The target is a very short patch repair endonuclease from the Terrabacteria group, possibly one domain of it. Its site combines helical surfaces with an exposed strand, and the binder is a nanobody.

Target sequence: MQAVKSRDTAPEKAIRSLLFKKGFRYRIDCRPIEELNRRADILFKSAKIAIFIDGCFWHGCPIHGSQAKSNAAFWMEKIKHNQERDLDTNMKLAQAGWTVIRIWEHEEPEKAVERIIEIFERRKPNP

Starting nanobody: QVQLQESGGGLVQAGGSLRLSCAASGNISSIYIAGWYRQAPGKERELVASIFSNGRTNYADSVKGRFTISRDNAKNTVYLQMNSLKPEDTAVYYCAAGLELRSGGITIFLGAPRYWGQGTQVTVSS

The two are predicted to dock like this:
Amino acid sequence: MQAVKSRDTAPEKAIRSLLFKKGFRYRIDCRPIEELNRRADILFKSAKIAIFIDGCFWHGCPIHGSQAKSNAAFWMEKIKHNQERDLDTNMKLAQAGWTVIRIWEHEEPEKAVERIIEIFERRKPNP
Amino acid sequence: QVQLQESGGGLVQAGGSLRLSCAASGNISSIYIAGWYRQAPGKERELVASIFSNGRTNYADSVKGRFTISRDNAKNTVYLQMNSLKPEDTAVYYCAAGLELRSGGITIFLGAPRYWGQGTQVTVSS
């Protein structure tokens, strides 16, 4: 297992840059709620939007899903654990009234940003 | 558009059982979670039980071991089997559904349930 640090992947950086250019301000690598030991890659706290950018290998992307050549049982168990944790995170945040946006890292940043902005604008509480 | 219709509420003695049903109709393919909420007089609406599209379930601590949520995908119906009922289970029970929106490699889980039924009264006498 590689050491995990708060890393700015190229897709993550591109999404943040595009959002910033469009006038959006956000937090990075923050817990949406204190009770949850999970950090969102990008967070709009007042809007209650949590954004996760999922690595294709570690989260079992349908297109680029893991094809581990050695220790396949070990790596499949790690991916299953990550997927269960992702589901648990989505569930807990949704129950707390948060909108969760999950983006595969292979997704085009400009399309991701367009979708994020669309959701952000539709969060309007009125009526 | 999604419509939710509850049934199965009523009056029951403490220790008794009821089964609530929630039939979903309309554009139901985007539902990723369905569940039951309840609201007693003077209290906030609270989650009772939920079931995700993948079959995973969640329960409030106050009902664990007594209530079971299940679904019948052929009938697009979610059930709440309520056993060992107590007077404190008295409330209006609401079926609710939350949406999953997909676009390419982007999936959005909306926070609050988007669709609600009208509610069904459950009264547990002591």
């Amino acid at each position: 297992m590689q050491a995990v640090k708060s890393r700015d992947t190229a897709p993550e950086k591109a999404i943040r840059s595009l959002l910033f250019k469009k006038g959006f301000r956000y937090r990075i690598d923050c817990r949406p709620i204190e009770e949850l030991n999970r950090r969102a890659d990008i967070l709009f706290k007042s809007a209650k939007i949590a954004i996760f950018i999922d690595g294709c290998f570690w989260h079992g992307c349908p297109i680029h899903g893991s094809q581990a050549k050695s220790n396949a049982a070990f790596w499949m168990e790690k991916i299953k654990h990550n997927q269960e944790r992702d589901l648990d995170t989505n569930m807990k945040l949704a129950q707390a009234g948060w909108t969760v946006i999950r983006i595969w890292e292979h997704e085009e940043p400009e399309k991701a940003v367009e979708r994020i902005i669309e959701i952000f604008e539709r969060r309007k509480p009125n009526p | 558009q999604v419509q939710l219709q509850e049934s199965g509420g009523g009056l029951v003695q403490a220790g008794g059982s009821l089964r609530l049903s929630c039939a979903a109709s309309g554009n139901i393919s985007s539902i990723y979670i369905a569940g039951w909420y309840r609201q007693a007089p003077g209290k906030e609406r609270e989650l009772v039980a939920s079931i995700f599209s993948n079959g995973r379930t969640n329960y409030a601590d106050s009902v664990k071991g007594r209530f079971t949520i299940s679904r019948d995908n052929a009938k697009n119906t979610v059930y709440l089997q309520m056993n060992s009922l107590k007077p404190e289970d008295t409330a209006v029970y609401y079926c609710a559904a939350g949406l999953e929106l997909r676009s390419g490699g982007i999936t959005i889980f909306l926070g609050a349930p988007r669709y609600w039924g009208q509610g069904t009264q459950v009264t547990v006498s002591s």

All structures and binding effects here come from computation, not experiment. Numbering is sequential along each chain, with no antibody scheme.

At the start, the binder's CDR2 meets a target helix around Asp88 and Met91. Its CDR3 forms backbone hydrogen bonds along the target's Val100 to Trp104 strand and reaches Arg115 and Ile119 in another helix. Each step mutates the best design so far and is compared with it.

## Step 1: Y32F/F109I/G111P

Problem: Binder Tyr32 in CDR1 grazes target Ala94. In CDR3, Phe109 lies against target Asn90, Val100 and Arg102, while Gly111 makes a backbone hydrogen bond with target Trp98. What does Y32F/F109I/G111P do?

Solution: It is expected to enhance affinity and is carried forward. Phe32 meets target Leu87 and Asn90, Ile109 loses Arg102, and Pro111 trades the hydrogen bond for packing against Gly97, Trp98 and Thr99. Nonpolar contact and a stiffer loop may both contribute.

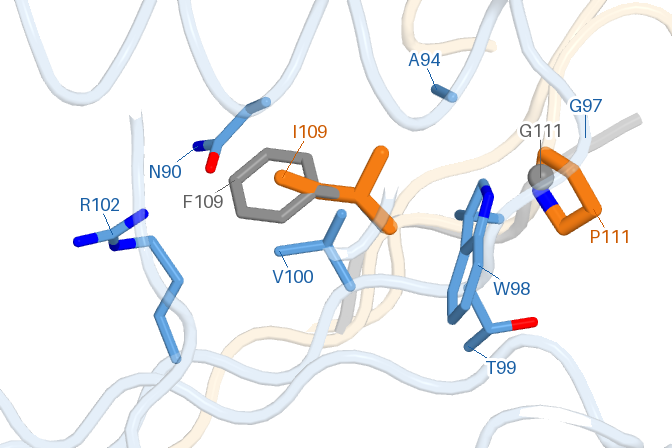
F109I/G111P near target Asn90, Trp98 and Val100, with old side chains gray, new ones orange and target residues blue. Here and below, any dashes link polar atoms that lie close in one sampled model; some don't hold up in repeat predictions, and the text doesn't count them.

## Step 2: I109G/P111V

Problem: Binder Ile109 touches target Asn90 and Val100, and Pro111 covers target Gly97 to Thr99. How does I109G/P111V fare?

Solution: The predicted loss is large, and no reliable binding pose emerges. Removing both a side chain and proline's constraint may leave CDR3 too flexible.

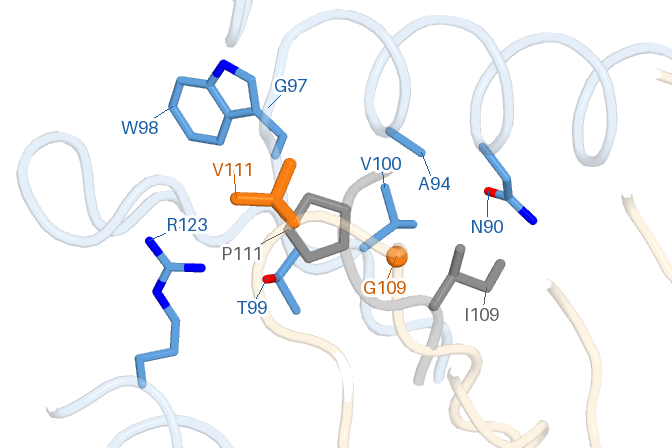
I109G/P111V beside target Asn90, Trp98 and Val100.

## Step 3: L110W/P111L

Problem: Binder Leu110 only brushes target Ala94, Trp98 and Thr99, next to Pro111 on the target's loop. What follows from L110W/P111L?

Solution: Predicted affinity is far lower, and the placement is uncertain. The larger side chains may crowd the strand pairing.

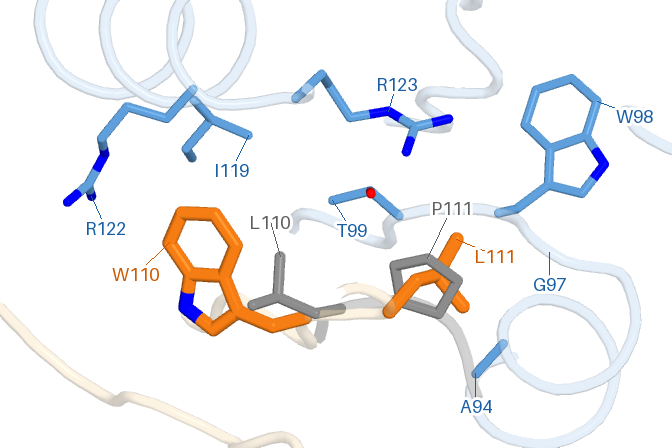
L110W/P111L near target Ala94, Trp98 and Thr99.

## Step 4: A112I/R114D

Problem: In CDR3, binder Ala112 shares a backbone hydrogen bond with target Ala94, and Arg114 has no stable partner. What is the effect of A112I/R114D?

Solution: The pair is predicted to be beneficial and is kept. Ile112 only skims Ala94, while Asp114 forms a salt bridge with target Arg122. Reversing the charge plausibly suits this arginine-rich surface, though its effect is not isolated.

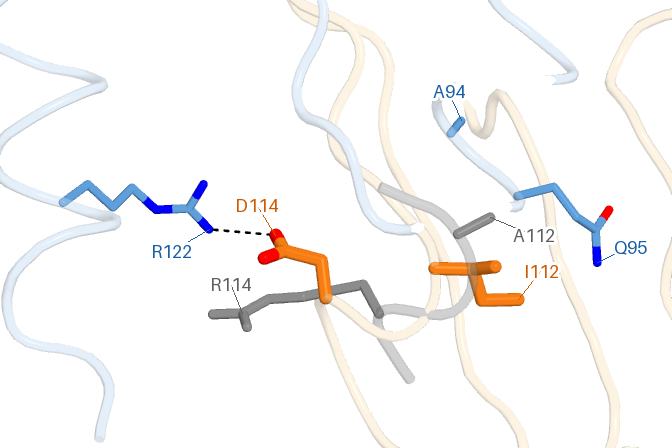
A112I/R114D with target Ala94, Gln95 and Arg122.

## Step 5: L101I/G104L/I112T

Problem: Binder Leu101, Gly104 and Ile112 lightly touch target Arg115, Glu107 and Ala94, respectively. Does L101I/G104L/I112T matter?

Solution: It is expected to reduce affinity. Ile101 and Leu104 remain marginal, Thr112 drifts out of contact, and packing is lost at binder Phe32, Asn54 and Ile109. The whole binder may sit less snugly.

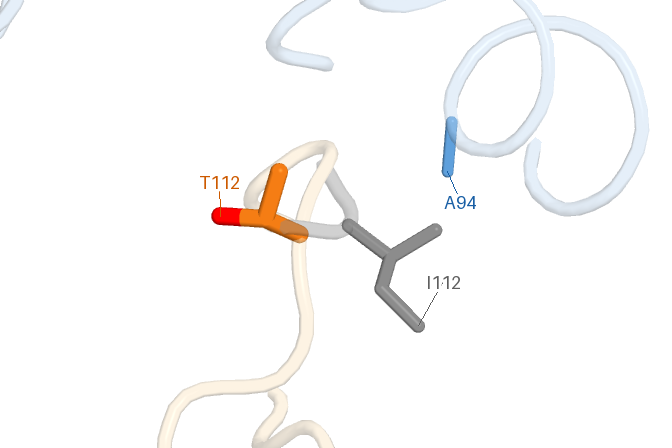
I112T beside target Ala94.

## Step 6: S50F/I109R

Problem: Binder Ser50 in CDR2 just reaches target Gln95, and Ile109 rests on target Asn90 and Val100. How is S50F/I109R received?

Solution: It is predicted to be very harmful, leaving no trustworthy pose. Arginine may pay to bury its charge near Val100, or phenylalanine may not fit by Gln95.

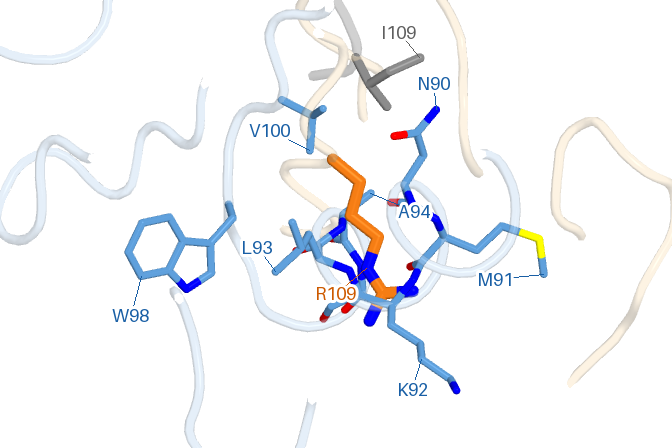
I109R laid onto the earlier design's pose, near target Asn90, Ala94 and Val100.

## Step 7: P111V/I112M

Problem: Binder Pro111 now contacts target Ala94 and Arg123 as well as Gly97 to Thr99, while Ile112 grazes Ala94. What does P111V/I112M change?

Solution: Predicted affinity is lower. Val111 keeps these partners except Ala94, and Met112 stays peripheral. With so little changed in the contacts, proline's backbone restraint may be what is missing.

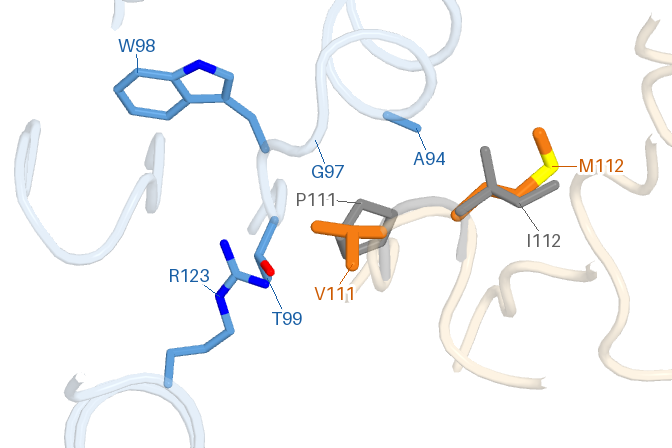
P111V/I112M against target Ala94, Trp98 and Arg123.

## Step 8: S50D/P111A

Problem: Binder Ser50 sits at the edge of target Gln95, and Pro111 spans target Ala94, Gly97 to Thr99 and Arg123. Where does S50D/P111A lead?

Solution: The result is a predicted loss. Asp50 hydrogen-bonds to Gln95, but Ala111 reaches only Gly97 and Trp98. The reduced packing may outweigh the new bond.

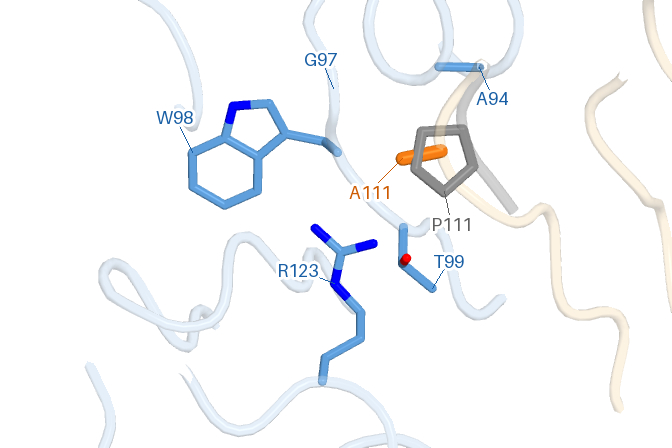
P111A near target Gly97, Trp98 and Thr99.

## Step 9: I106V/P111V/D114V

Problem: In CDR3, binder Ile106 nestles among target Ile103, Glu107, Ala112 and Arg115. Pro111 sits on the target's loop, and Asp114 pairs with target Arg122. What about I106V/P111V/D114V?

Solution: These mutations are predicted to be strongly deleterious, and the complex cannot be modelled with confidence. Giving up proline and the acidic side chain together is a plausible cause.

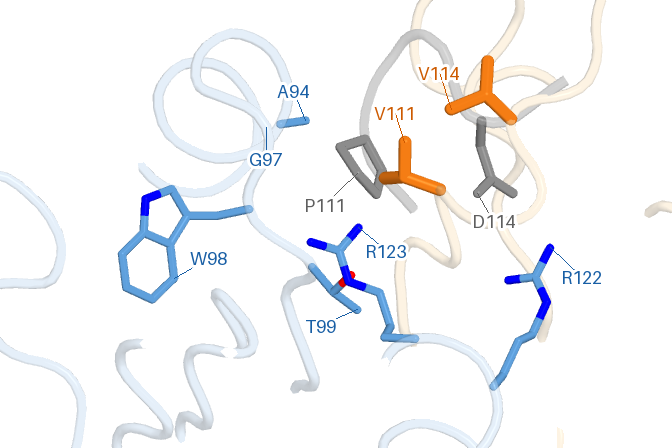
P111V/D114V laid onto the earlier design's pose, near target Trp98, Arg122 and Arg123.

## Step 10: F32Y/N54G

Problem: Binder Phe32 lies across target Leu87, Asn90, Met91 and Ala94, and Asn54 in CDR2 touches Met91. How does F32Y/N54G compare?

Solution: It is expected to reduce affinity. Tyr32 hydrogen-bonds to the Met91 backbone but leaves Leu87, and Gly54 has no lasting contact. This largely nonpolar helix face seems to reward coverage more than an added polar bond.

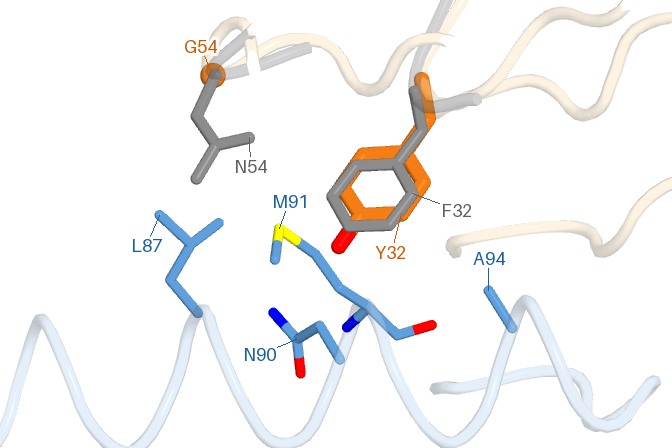
F32Y/N54G with target Leu87, Asn90, Met91 and Ala94.

## Step 11: R56Y/P111Q

Problem: Binder Arg56 in CDR2 forms a salt bridge with target Asp88 and leans on Met91, while Pro111 covers the loop around target Trp98. What comes of R56Y/P111Q?

Solution: Predicted affinity is much lower. Tyr56 keeps Met91 but cannot form the salt bridge. Gln111 hydrogen-bonds to Arg123 yet loses Ala94 and Thr99, and binder Asn54 leaves Met91. Both lost charge pairing and lost packing probably count.

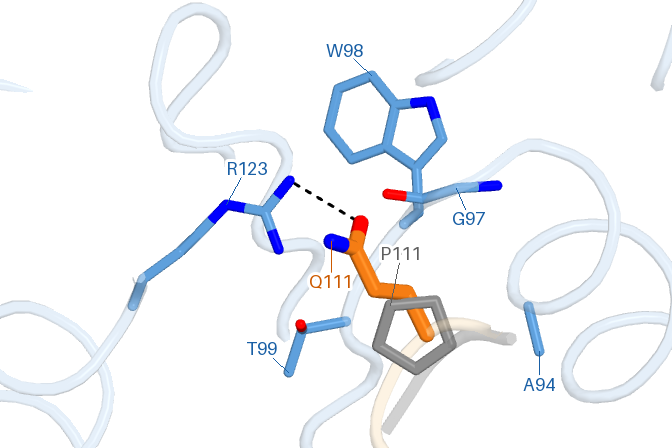
P111Q beside target Gly97, Trp98 and Arg123.

## Step 12: F32Q/Y115H

Problem: Binder Phe32 covers the target helix from Leu87 to Ala94, and binder Tyr115 in CDR3 hydrogen-bonds to target Arg122. What does F32Q/Y115H do?

Solution: It brings a large predicted loss. Gln32 retains only Leu87, His115 finds no stable partner, and binder Arg56 loses its salt bridge. New packing by binder Ile33 and Ile112 apparently cannot compensate.

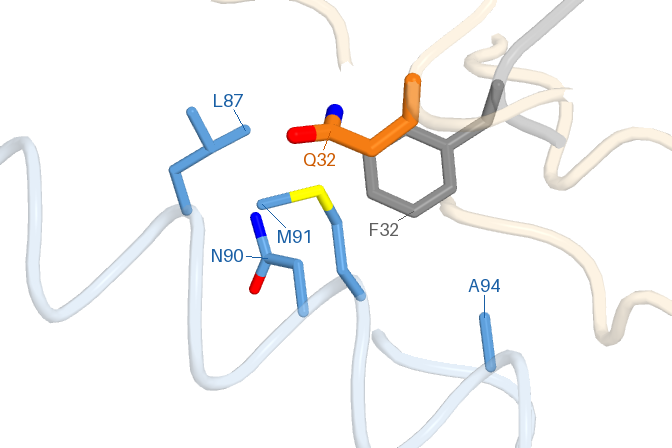
F32Q against target Leu87, Asn90, Met91 and Ala94.

## Step 13: E100M/P113D

Problem: Neither Glu100 nor Pro113, both in the binder's CDR3, touches the target consistently. Does E100M/P113D make a difference?

Solution: There is a large predicted gain, and this becomes the best design so far. Met100 still makes no steady contact, and Asp113 merely grazes target Gly97. Elsewhere, binder Ile33 gains target Ala94 as Pro111 loses it, and Asn58 hydrogen-bonds to target Gln95. The mutated residues' own contacts do not explain the gain, so a change in loop shape may be responsible.

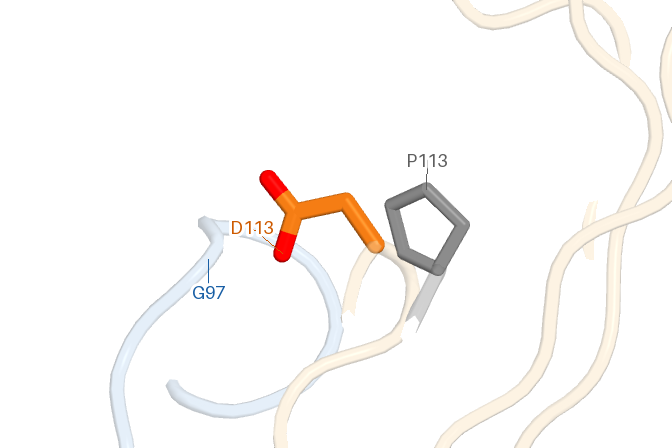
P113D beside target Gly97.

## Step 14: I106V/D113N

Problem: Binder Ile106 contacts target Ile103, Glu107, Ala112 and Arg115, while Asp113 brushes target Gly97. How does I106V/D113N fare?

Solution: It is predicted to be neutral and is not adopted. Val106 keeps Ile103 and Glu107, Asn113 still brushes Gly97, and binder Ile108 loses target Arg115. The charge at binder position 113 seems dispensable, and I106V alone is unlikely to explain step 9.

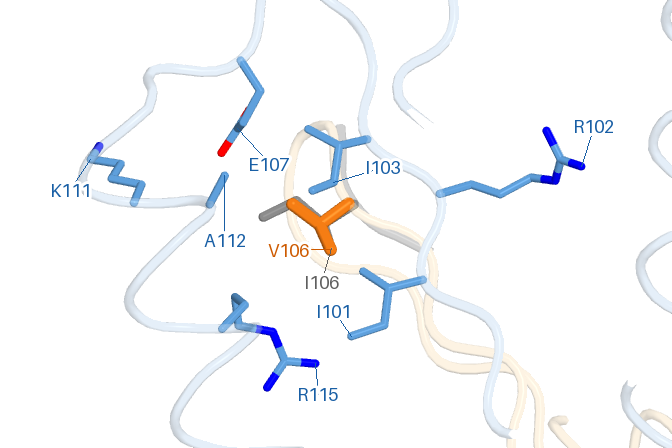
I106V among target Ile103, Glu107, Ala112 and Arg115.

## Step 15: F52V/I106L/L110I

Problem: Binder Phe52 in CDR2 rests on target Met91 and Gln95, Ile106 sits by target Ile103 and Glu107, and Leu110 skims target Ala94, Trp98 and Thr99. What follows from F52V/I106L/L110I?

Solution: The set is predicted to be harmful. Val52 loses Gln95, Leu106 trades Glu107 for Ile101, and Ile110 grazes only Ala94. Hydrogen bonds from binder Asn58 to Gln95 and Gly105 to Trp104 disappear, suggesting a poorer fit on both helix and strand.

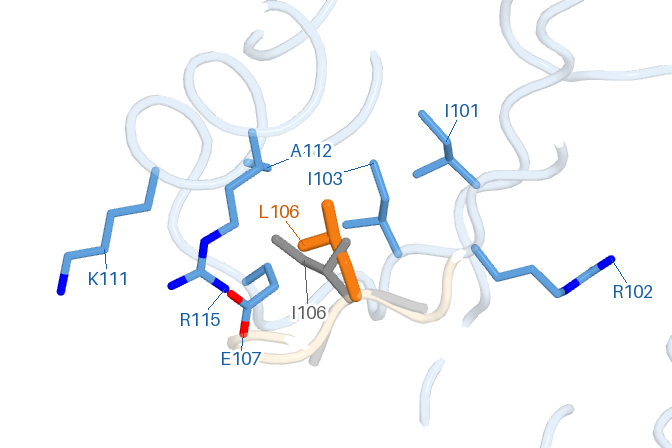
I106L among target Ile101, Ile103, Ala112 and Arg115.

## Step 16: F32L/N58S

Problem: Binder Phe32 spans target Leu87, Asn90, Met91 and Ala94, and Asn58 in CDR2 hydrogen-bonds to target Gln95. What is the effect of F32L/N58S?

Solution: It is expected to reduce affinity sharply. Leu32 reaches only Asn90 and Met91, Ser58 loses the bond, and binder Ile33 and Arg56 shed packing. Both replacements are probably too small for their predecessors' roles.

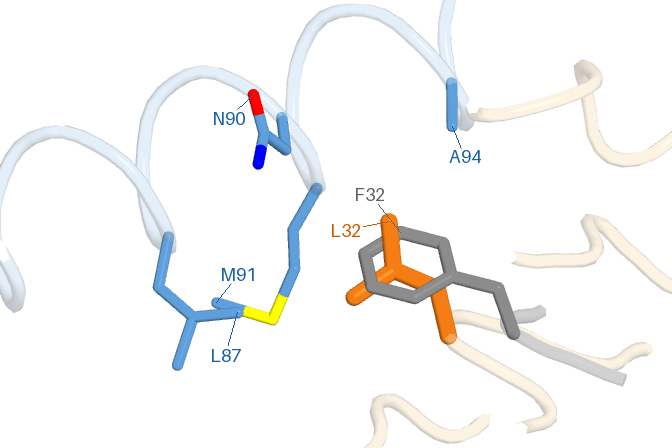
F32L with target Leu87, Asn90, Met91 and Ala94.

## Step 17: F52N/I109Y/D113S

Problem: Binder Phe52 touches target Met91 and Gln95, Ile109 meets target Asn90 and Val100, and Asp113 skims target Gly97. How does F52N/I109Y/D113S compare?

Solution: Predicted affinity is lower. Tyr109 adds a hydrogen bond to Asn90 and contact with Arg102, while Ser113 stays marginal. However, Asn52 loses Gln95, and binder Phe32 leaves Leu87 and Asn90. The larger Tyr109 may displace Phe32 from the helix.

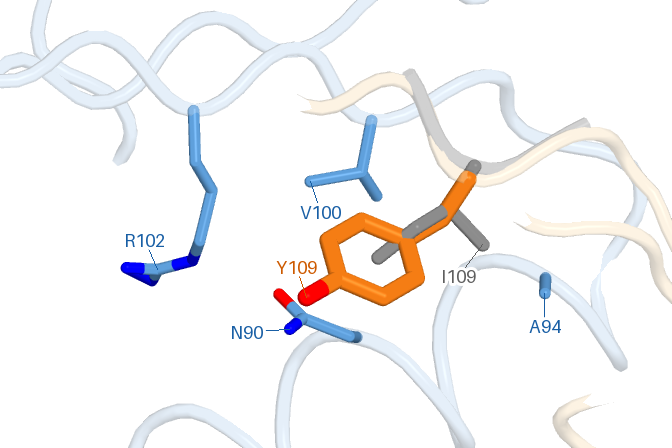
I109Y near target Asn90, Val100 and Arg102.

## What the predictions favor

The best design overall comes from step 13. It carries Y32F/E100M/F109I/G111P/A112I/P113D/R114D, and its predicted affinity is far higher than the start's, with a confidently modelled interface.

Final nanobody: QVQLQESGGGLVQAGGSLRLSCAASGNISSIFIAGWYRQAPGKERELVASIFSNGRTNYADSVKGRFTISRDNAKNTVYLQMNSLKPEDTAVYYCAAGLMLRSGGITIILPIDDYWGQGTQVTVSS

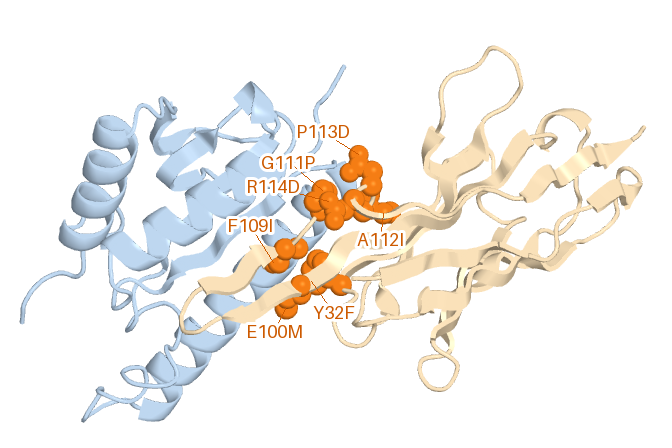
The final complex, with the target pale blue, the binder pale orange and side chains that differ from the start as orange spheres.

Because mutations come in groups, each position's preference is an inference. On the target helix from Leu87 to Gln95, the predictions favor broad nonpolar cover from binder Phe32, Ile33 and Phe52. Around these, Arg56 pairs with target Asp88, and Ser50 and Asn58 hydrogen-bond to target Gln95.

Along the target strand, they favor backbone pairing through binder Gly105, Thr107 and Ile109, with branched nonpolar side chains at 106, 108 and 109 and proline at 111 against target Trp98. Binder Met100, Ile112, Asp113 and Asp114 accompany predicted gains, but their roles are less clear, and the Asp114 salt bridge is not among the final model's contacts.

The predictions argue against replacing binder Pro111 or Phe32, shrinking Phe52, putting glycine or arginine at 109, or giving up packing for a new hydrogen bond.